# Fitting a nanobody to a TusA family sulfurtransferase

The surface this nanobody covers is largely helical, with a hydrophobic patch bordered by lysines and glutamates. It belongs to the target, a sulfurtransferase TusA family protein from Acidianus.

Target sequence: MEELNLVSLECPEPFLKVSAKIMEIKGGEQLKVLYKDPKCDEMLLQLMDLANCQVLQHEEKDGVFTLIIEKKGEKKKVDLSDFTGC

Starting nanobody: QLQLVESGGGLVQPGGSLRLSCEASGFTFSELPLAWYRQAPGKQRELVAFINPFLITVYADSVKGRFTISRDNAKNTVYLQMNSLRPEDTAIYYCAKIDADEVSPSGLYWGKGTPVTVSS

Modelled complex:
Amino acid sequence: MEELNLVSLECPEPFLKVSAKIMEIKGGEQLKVLYKDPKCDEMLLQLMDLANCQVLQHEEKDGVFTLIIEKKGEKKKVDLSDFTGC
Amino acid sequence: QLQLVESGGGLVQPGGSLRLSCEASGFTFSELPLAWYRQAPGKQRELVAFINPFLITVYADSVKGRFTISRDNAKNTVYLQMNSLRPEDTAIYYCAKIDADEVSPSGLYWGKGTPVTVSS
């Protein structure tokens, strides 16, 4: 499971990074994201819904959000890596 | 190989409008999260607008309501419509592909930039 530690970044940078990352990971792969800004939390949850990613864990502790998602996807084409909607 | 080519910059009076274009080649364009950044003389590059493959957009607070990012996947082109331009919008505008693995705020894939000058 890949982890993105984005706690040092201010909104909207965590959202930009996660938007790029979910296009790079394959269907069935999981991603763990750490971030702090409540504005980014709202944006990331919207992204997961629109990208059809399953939220496996979403919690806040001491101002740090932890989001674990699974990309839902179809079988990948031979010449493709990354993306298809979750 | 990725290539990003910006165009549409120029000299414009305050209150005027410009439309910037960024044509991408060497990738599957429809899958790219793309952004416009700008850099004024003596300042760091800053995010202006972002659009992802799901058409979710993000704007810098300083441009909200005045600038609109859009994409045309048939033309492999991202646009930045800039309205109600102000002198503080003067900068070189860069199109960029966002890279999740890049630690620095700058993307790995930048165009050459298109200069915009807002002056009376």

At the start, the nanobody's CDR2 loop lies over target Phe15, Met23 and Leu47, while CDR3 meets target Lys17, Ala20 and Lys21. Numbering runs sequentially along each chain, and residues not labelled as the target's belong to the nanobody. All structures and effects on binding here are computed predictions, not measurements.

## Round 1

Q: In CDR3, Asp99 hydrogen-bonds through its backbone to target Lys17 and sits near the like-charged target Glu24, while Pro105 makes no steady contact. Does Asp99Pro + Pro105Glu favour binding or disfavour it?

A: It is predicted to favour it, and becomes the current lead. The nanobody shifts, Pro99 keeps the backbone bond, and the Glu105 backbone bonds to target Glu13. Asp101 moves its salt bridge from target Lys21 to Lys17, and Glu102 reaches target Leu4 and Asn5. Reduced repulsion and a reshaped loop may both help, though neither substitution is isolated here.

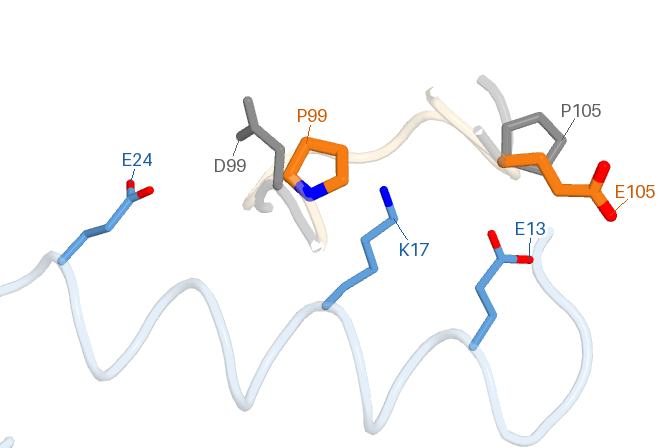
Asp99Pro + Pro105Glu, with old side chains gray, new ones orange, and target Glu13, Lys17 and Glu24 blue. Dashes in these pictures mark polar contacts in a single prediction; a bond that most other predictions lack is treated as absent in the text.

## Round 2

Q: Val58 in CDR2 rests on target Pro12 and Phe15, and the backbone of Val103 in CDR3 bonds to target Lys17. Does Val58Ala + Val103Asp enhance binding?

A: No, predicted binding falls sharply, and no reliable bound arrangement emerges. Lost hydrophobic surface or another charge in an already acidic loop could be responsible.

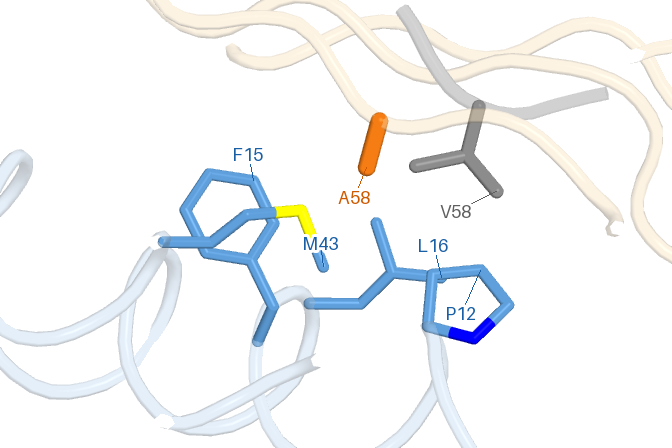
Val58Ala with target Pro12, Phe15, Leu16 and Met43.

## Round 3

Q: In CDR2, Ile56 touches target Phe15, Leu47 and Leu50, and Val58 touches target Pro12 and Phe15. Does the Ile56Phe + Val58Tyr variant bind less or more avidly than the current lead?

A: Less avidly, as modelled. Both rings reach target Phe83, but the nanobody shifts and Phe50 leaves target Phe15 and Ser19. Two larger neighbours may be more than this patch comfortably holds.

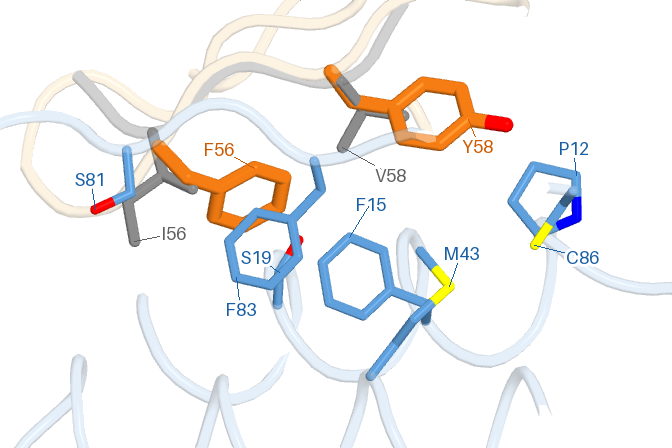
Ile56Phe + Val58Tyr with target Pro12, Phe15, Ser19, Met43 and Phe83, the old binder overlaid on the new pose.

## Round 4

Q: Thr28 in CDR1 has no lasting contact with the target. Does Thr28Ile favour binding or disfavour it?

A: Neither, it seems: predicted binding is about the same. Isoleucine also makes no steady contact, which probably explains the indifference. The current lead keeps threonine.

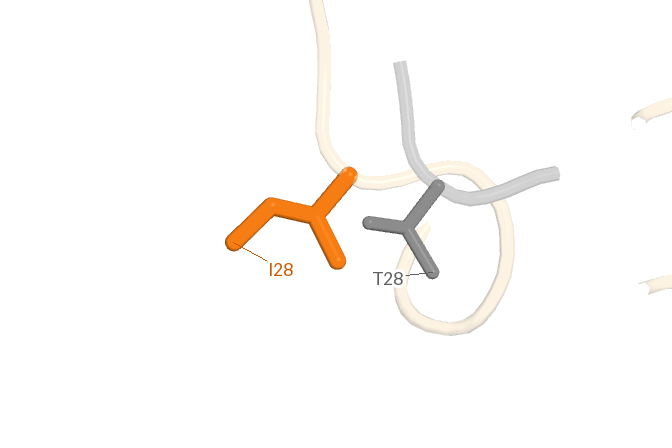
Thr28Ile, with no target residue close enough to draw.

## Round 5

Q: Phe54 in CDR2 lies against target Met23, Leu47 and Ala51, and Ala100 in CDR3 against target Ala20 and Lys21. Does Phe54Tyr + Ala100Val enhance binding?

A: No, it reduces computed binding. Tyr54 loses target Leu47, Val100 adds target Glu24, and CDR3 gives up hydrogen bonds from Val103 and Ser104. The branched valine may displace that loop, or the new hydroxyl may suit its nonpolar surroundings poorly.

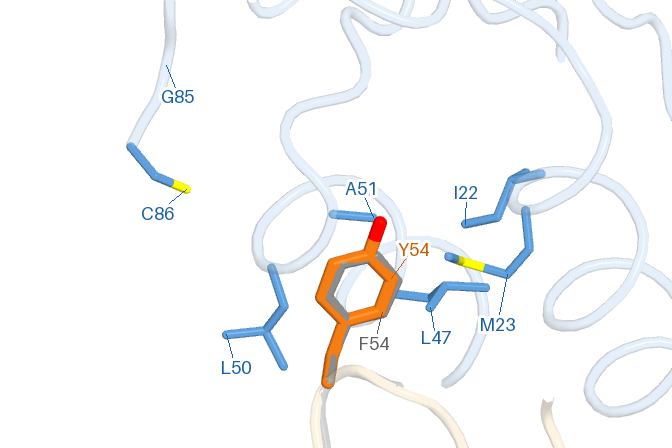
Phe54Tyr with target Ile22, Met23, Leu47, Leu50 and Ala51.

## Round 6

Q: Val58 covers target Pro12 and Phe15. Does the Val58Phe variant bind less or more avidly than the current lead?

A: More avidly, by prediction, and it becomes the current lead. In a shifted pose, the ring keeps both partners and adds target Met43, Phe83, Thr84 and Cys86. Ile56 also reaches target Phe83, and Thr57 bonds to the backbone of target Ser81. Phenylalanine appears to link the helical patch to the target's C-terminal tail, outweighing some contacts lost elsewhere.

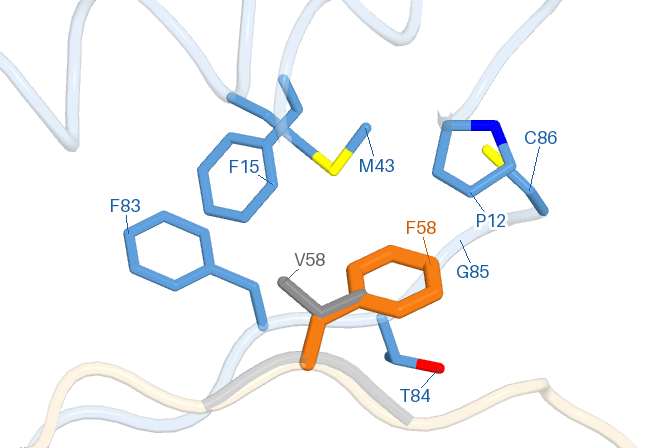
Val58Phe with target Pro12, Phe15, Met43 and Phe83 to Cys86, the old binder overlaid on the new pose.

## Round 7

Q: The backbone of Pro99 bonds to target Lys17. Does Pro99Ala favour binding or disfavour it?

A: It strongly disfavours predicted binding, leaving no dependable pose. Alanine is as uncharged as proline, so proline probably offers more than removal of the original aspartate's charge. Its ring may hold CDR3 in a useful shape.

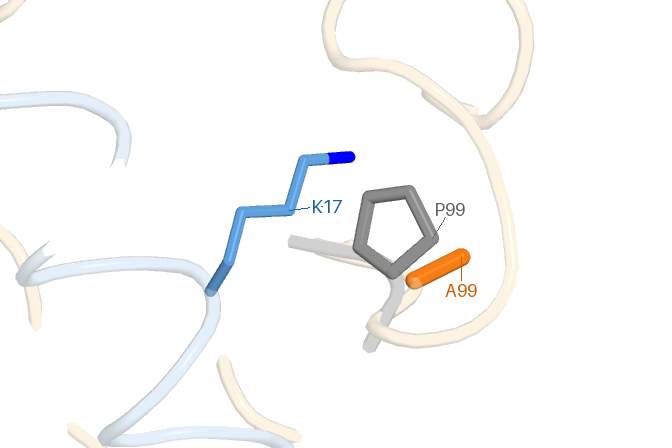
Pro99Ala with target Lys17.

## Round 8

Q: Ile98 in CDR3 sits against target Leu16. Does Ile98Leu enhance binding?

A: No, modelled binding drops greatly, and the nanobody cannot be placed with confidence. The two side chains are alike in size, so shape probably matters: isoleucine branches nearer the backbone and may brace the loop.

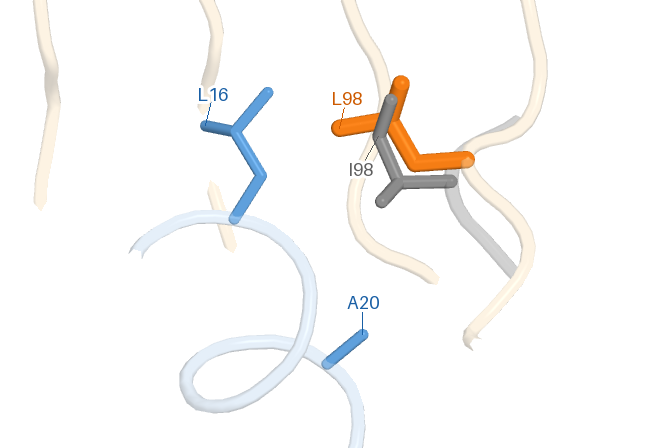
Ile98Leu with target Leu16 and Ala20, the variant overlaid on the earlier pose.

## Round 9

Q: Glu102 in CDR3 lies along target Leu4, Asn5 and Leu6, bonding to the backbone of that asparagine. Does the Glu102Tyr variant bind less or more avidly than the current lead?

A: Far less avidly, by computation, with no trustworthy pose. A bulky phenol probably cannot replace the carboxylate against this stretch of target backbone.

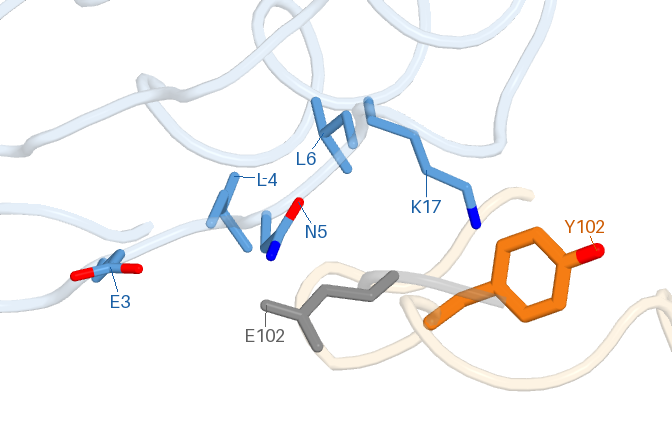
Glu102Tyr with target Glu3 to Leu6 and Lys17, the variant overlaid on the earlier pose.

## Round 10

Q: Phe58 touches target Pro12, Phe15, Met43 and the tail, while the Glu105 backbone bonds to target Glu13. Does Phe58Tyr + Glu105His favour binding or disfavour it?

A: It is predicted to disfavour it. His105 keeps the backbone bond, but the pose shifts, Tyr58 retains only target Pro12 and Met43, and Ile56 and Thr57 lose tail contacts. This suggests a poorly accommodated hydroxyl, although histidine may share the blame.

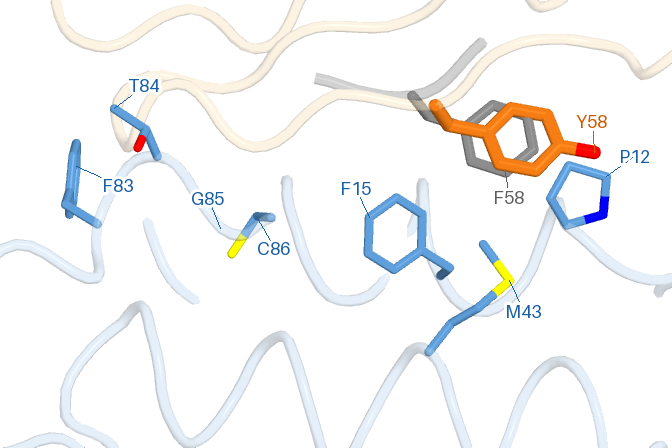
Phe58Tyr with target Pro12, Phe15, Met43 and Phe83 to Cys86.

## Round 11

Q: Leu55 in CDR2 leans on target Leu80. Does Leu55Thr enhance binding?

A: No, it reduces expected binding. Threonine only grazes target Lys77, Asp79 and Ser81, while Phe54 loses its packing with target Lys75, and Tyr59 with target Asp82. The longer, nonpolar leucine may help hold the tail against CDR2.

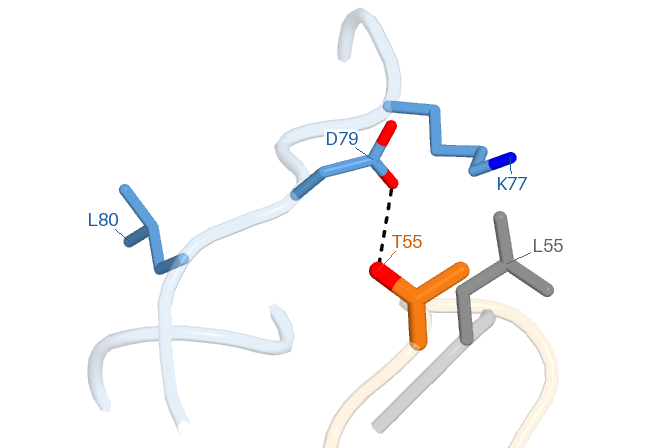
Leu55Thr with target Lys77, Asp79 and Leu80.

## Round 12

Q: Asp101 in CDR3 forms a salt bridge with target Lys17. Does the Asp101Glu variant bind less or more avidly than the current lead?

A: Much less avidly, as predicted here, and its placement is uncertain. The charge is unchanged, so the extra methylene may misalign the bridge or carry the acid toward nearby target glutamates.

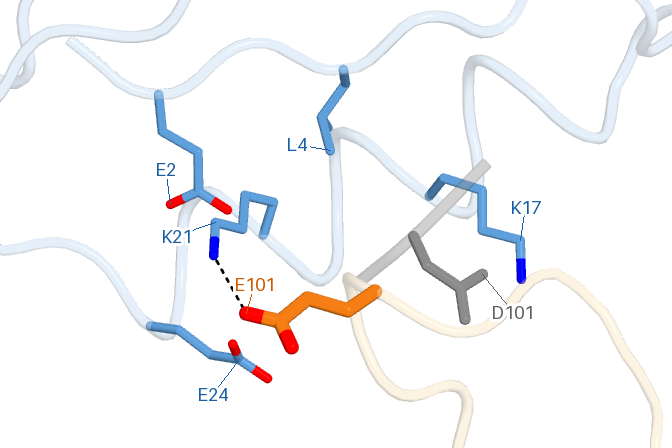
Asp101Glu with target Glu2, Leu4, Lys17, Lys21 and Glu24.

## Round 13

Q: Glu102 runs beside target Leu4 to Leu6 and bonds to the backbone of target Asn5. Does Glu102Asp enhance binding?

A: No, computed binding is far weaker, without a convincing pose. Aspartate may be too short to make the bond. Together with the tyrosine result, this suggests that both reach and a carboxylate matter.

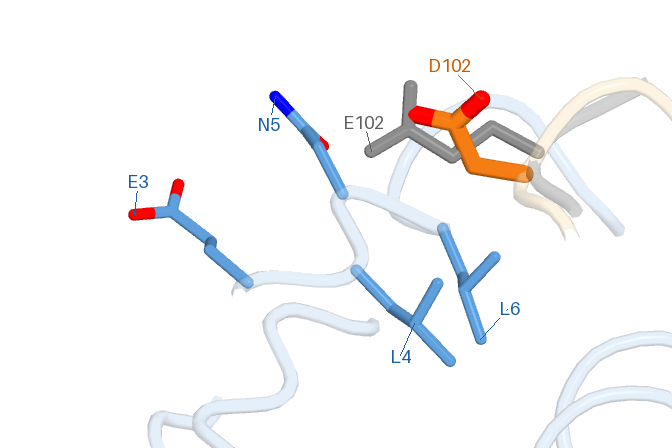
Glu102Asp with target Glu3, Leu4, Asn5 and Leu6.

## Round 14

Q: Glu105 in CDR3 bonds through its backbone to target Glu13. Does Glu105Lys favour binding or disfavour it?

A: It disfavours modelled binding. Despite its opposite charge to target Glu13, lysine makes no steady contact, and the backbone bond disappears. Phe50 regains target Phe15 and Phe54 regains target Ala51, but that does not compensate. Loop placement may matter more here than charge pairing.

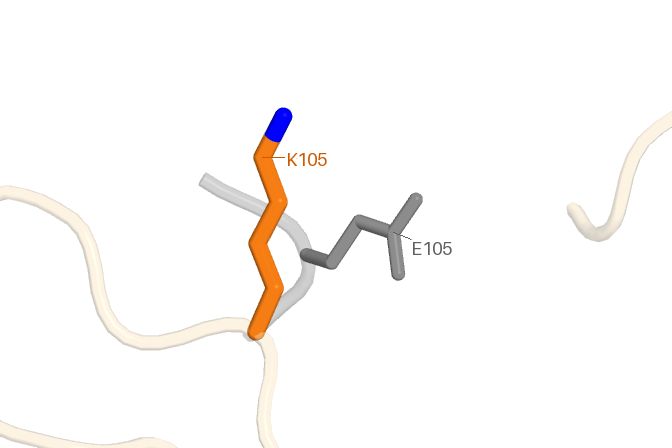
Glu105Lys, the old binder overlaid on the new pose, with no target residue close enough to draw.

## Round 15

Q: Asn52 in CDR2 lightly brushes target Ser19 and Met23. Does the Asn52Arg variant bind less or more avidly than the current lead?

A: Far less avidly, by prediction, with no reliable complex. Such light contacts do not explain so large a loss, but there may be no room for a long, charged side chain against the helix.

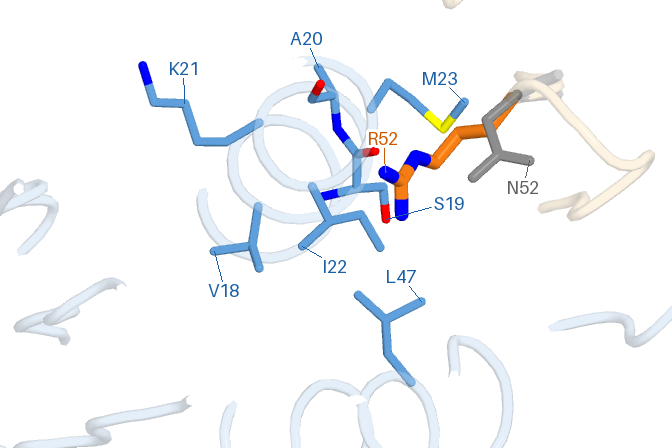
Asn52Arg with target Val18 to Met23 and Leu47, the variant overlaid on the earlier pose.

## Round 16

Q: Phe54 touches target Met23 and Lys75, and its backbone bonds to that lysine. Does Phe54Trp enhance binding?

A: Yes, it enhances predicted binding and becomes the current lead. Tryptophan still touches both residues and adds target Ala51, Lys71 and Glu74. Asn52 now bonds to the backbone of target Ser19 and settles against target Met23, while Phe58 gains target Leu16. The broader ring probably fills the space between the helices and the start of the tail.

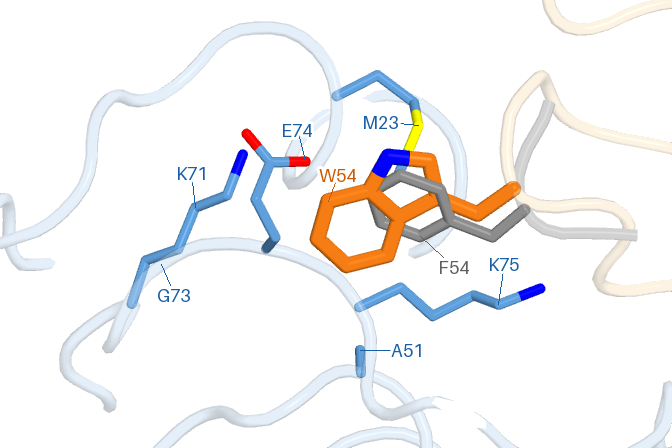
Phe54Trp with target Met23, Ala51, Lys71, Gly73, Glu74 and Lys75.

## Round 17

Q: Ile56 meets target Leu47 and Phe83, and Phe58 meets target Pro12, Phe15, Leu16, Met43 and Phe83 to Gly85. Does Ile56Thr + Phe58Ile favour binding or disfavour it?

A: It strongly disfavours computed binding. The nanobody shifts, leaving Thr56 on target Phe15 and Ile58 on target Pro12, Phe15 and Met43. Both positions lose the tail, probably because the smaller side chains together offer it too little hydrophobic surface.

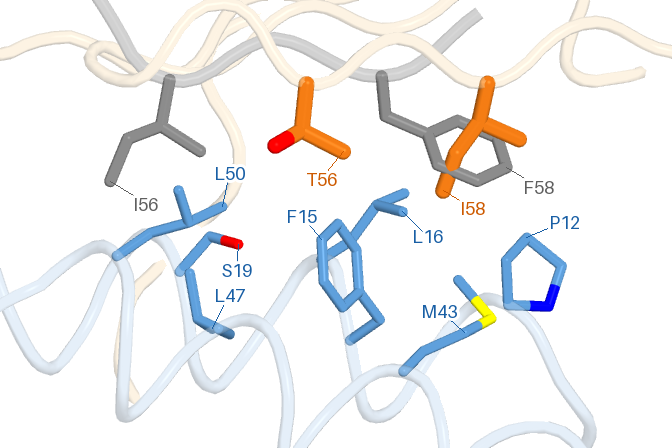
Ile56Thr + Phe58Ile with target Pro12, Phe15, Leu16, Met43 and Leu47.

## Round 18

Q: With Trp54 in place, the Pro99 backbone still bonds to target Lys17. Does Pro99Ala enhance binding in this setting?

A: No, predicted binding again falls steeply, with no secure pose. The improved CDR2 apparently cannot make up for what may be a looser CDR3.

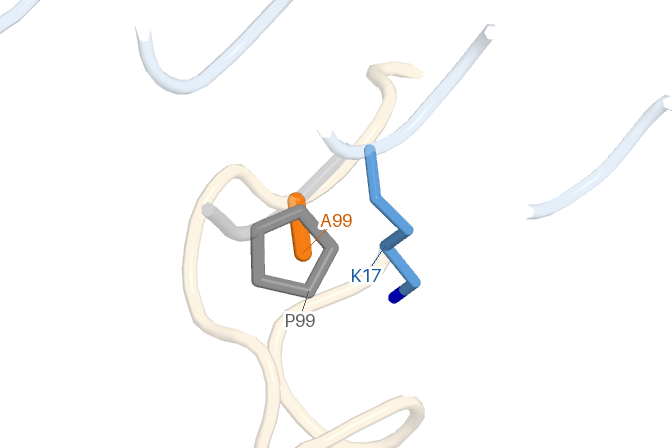
Pro99Ala with target Lys17.

## Round 19

Q: Phe58 spans target Pro12, Phe15, Leu16, Met43 and Phe83 to Gly85. Does the variant with Phe58Ile alone bind less or more avidly than the current lead?

A: Far less avidly, as modelled. Isoleucine keeps only target Pro12, Phe15 and Met43, and the shifted pose rearranges the contacts of Phe50 and Asn52. This substitution suffices for a large loss even with Ile56 intact, suggesting that the site needs the ring's reach as well as its hydrophobicity.

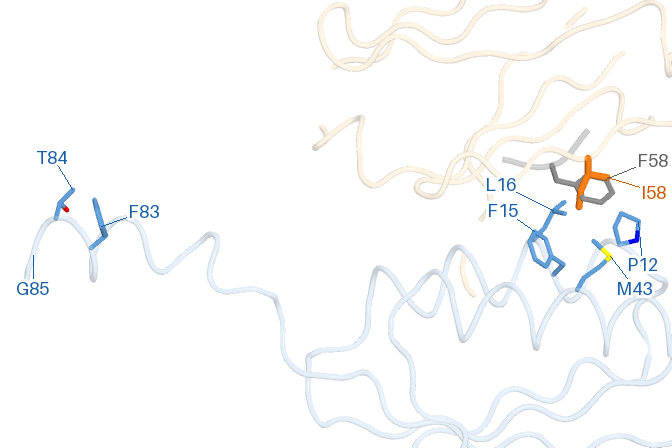
Phe58Ile with target Pro12, Phe15, Leu16, Met43 and Phe83 to Gly85.

## What this target wants from a binder

The best design in the series carries Phe54Trp + Val58Phe + Asp99Pro + Pro105Glu. Its predicted binding is far better than that of the start, although confidence in the modelled interface is only moderate.

Final nanobody: QLQLVESGGGLVQPGGSLRLSCEASGFTFSELPLAWYRQAPGKQRELVAFINPWLITFYADSVKGRFTISRDNAKNTVYLQMNSLRPEDTAIYYCAKIPADEVSESGLYWGKGTPVTVSS

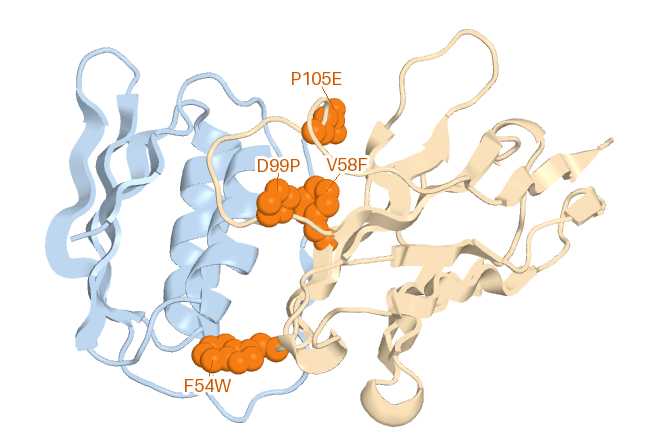
The whole final complex, with the target pale blue, the binder pale orange and side chains that differ from the start as orange spheres.

In CDR2, the predictions favour hydrophobic side chains that engage both the target's helices and its tail. Phe58 joins target Pro12, Phe15 and Met43 to target Phe83, while Trp54 stretches from target Met23 to Lys75. Leu55 and Ile56 appear to support them, and position 52 does better with compact asparagine than with arginine. The backbones of Thr57 and Tyr59 pair with that of target Phe83, and framework Asp61 and Lys64 meet target Thr84, though these positions are not varied here.

In CDR3, the predictions favour precise shape and reach: Ile98 against target Leu16, a rigid Pro99, the short acid Asp101 at target Lys17, and the longer acid Glu102 at the backbone of target Asn5. Glu105 is preferred to lysine despite lying near target Glu13.

They argue against smaller aliphatic residues at 58, threonine at 55, alanine at 99 and tyrosine at 102. Tyrosine at 54 or 58 is also suspect, but appears only in paired substitutions. Even conservative changes in CDR3 call for caution, since Ile98Leu, Asp101Glu and Glu102Asp each bring a large loss of predicted binding.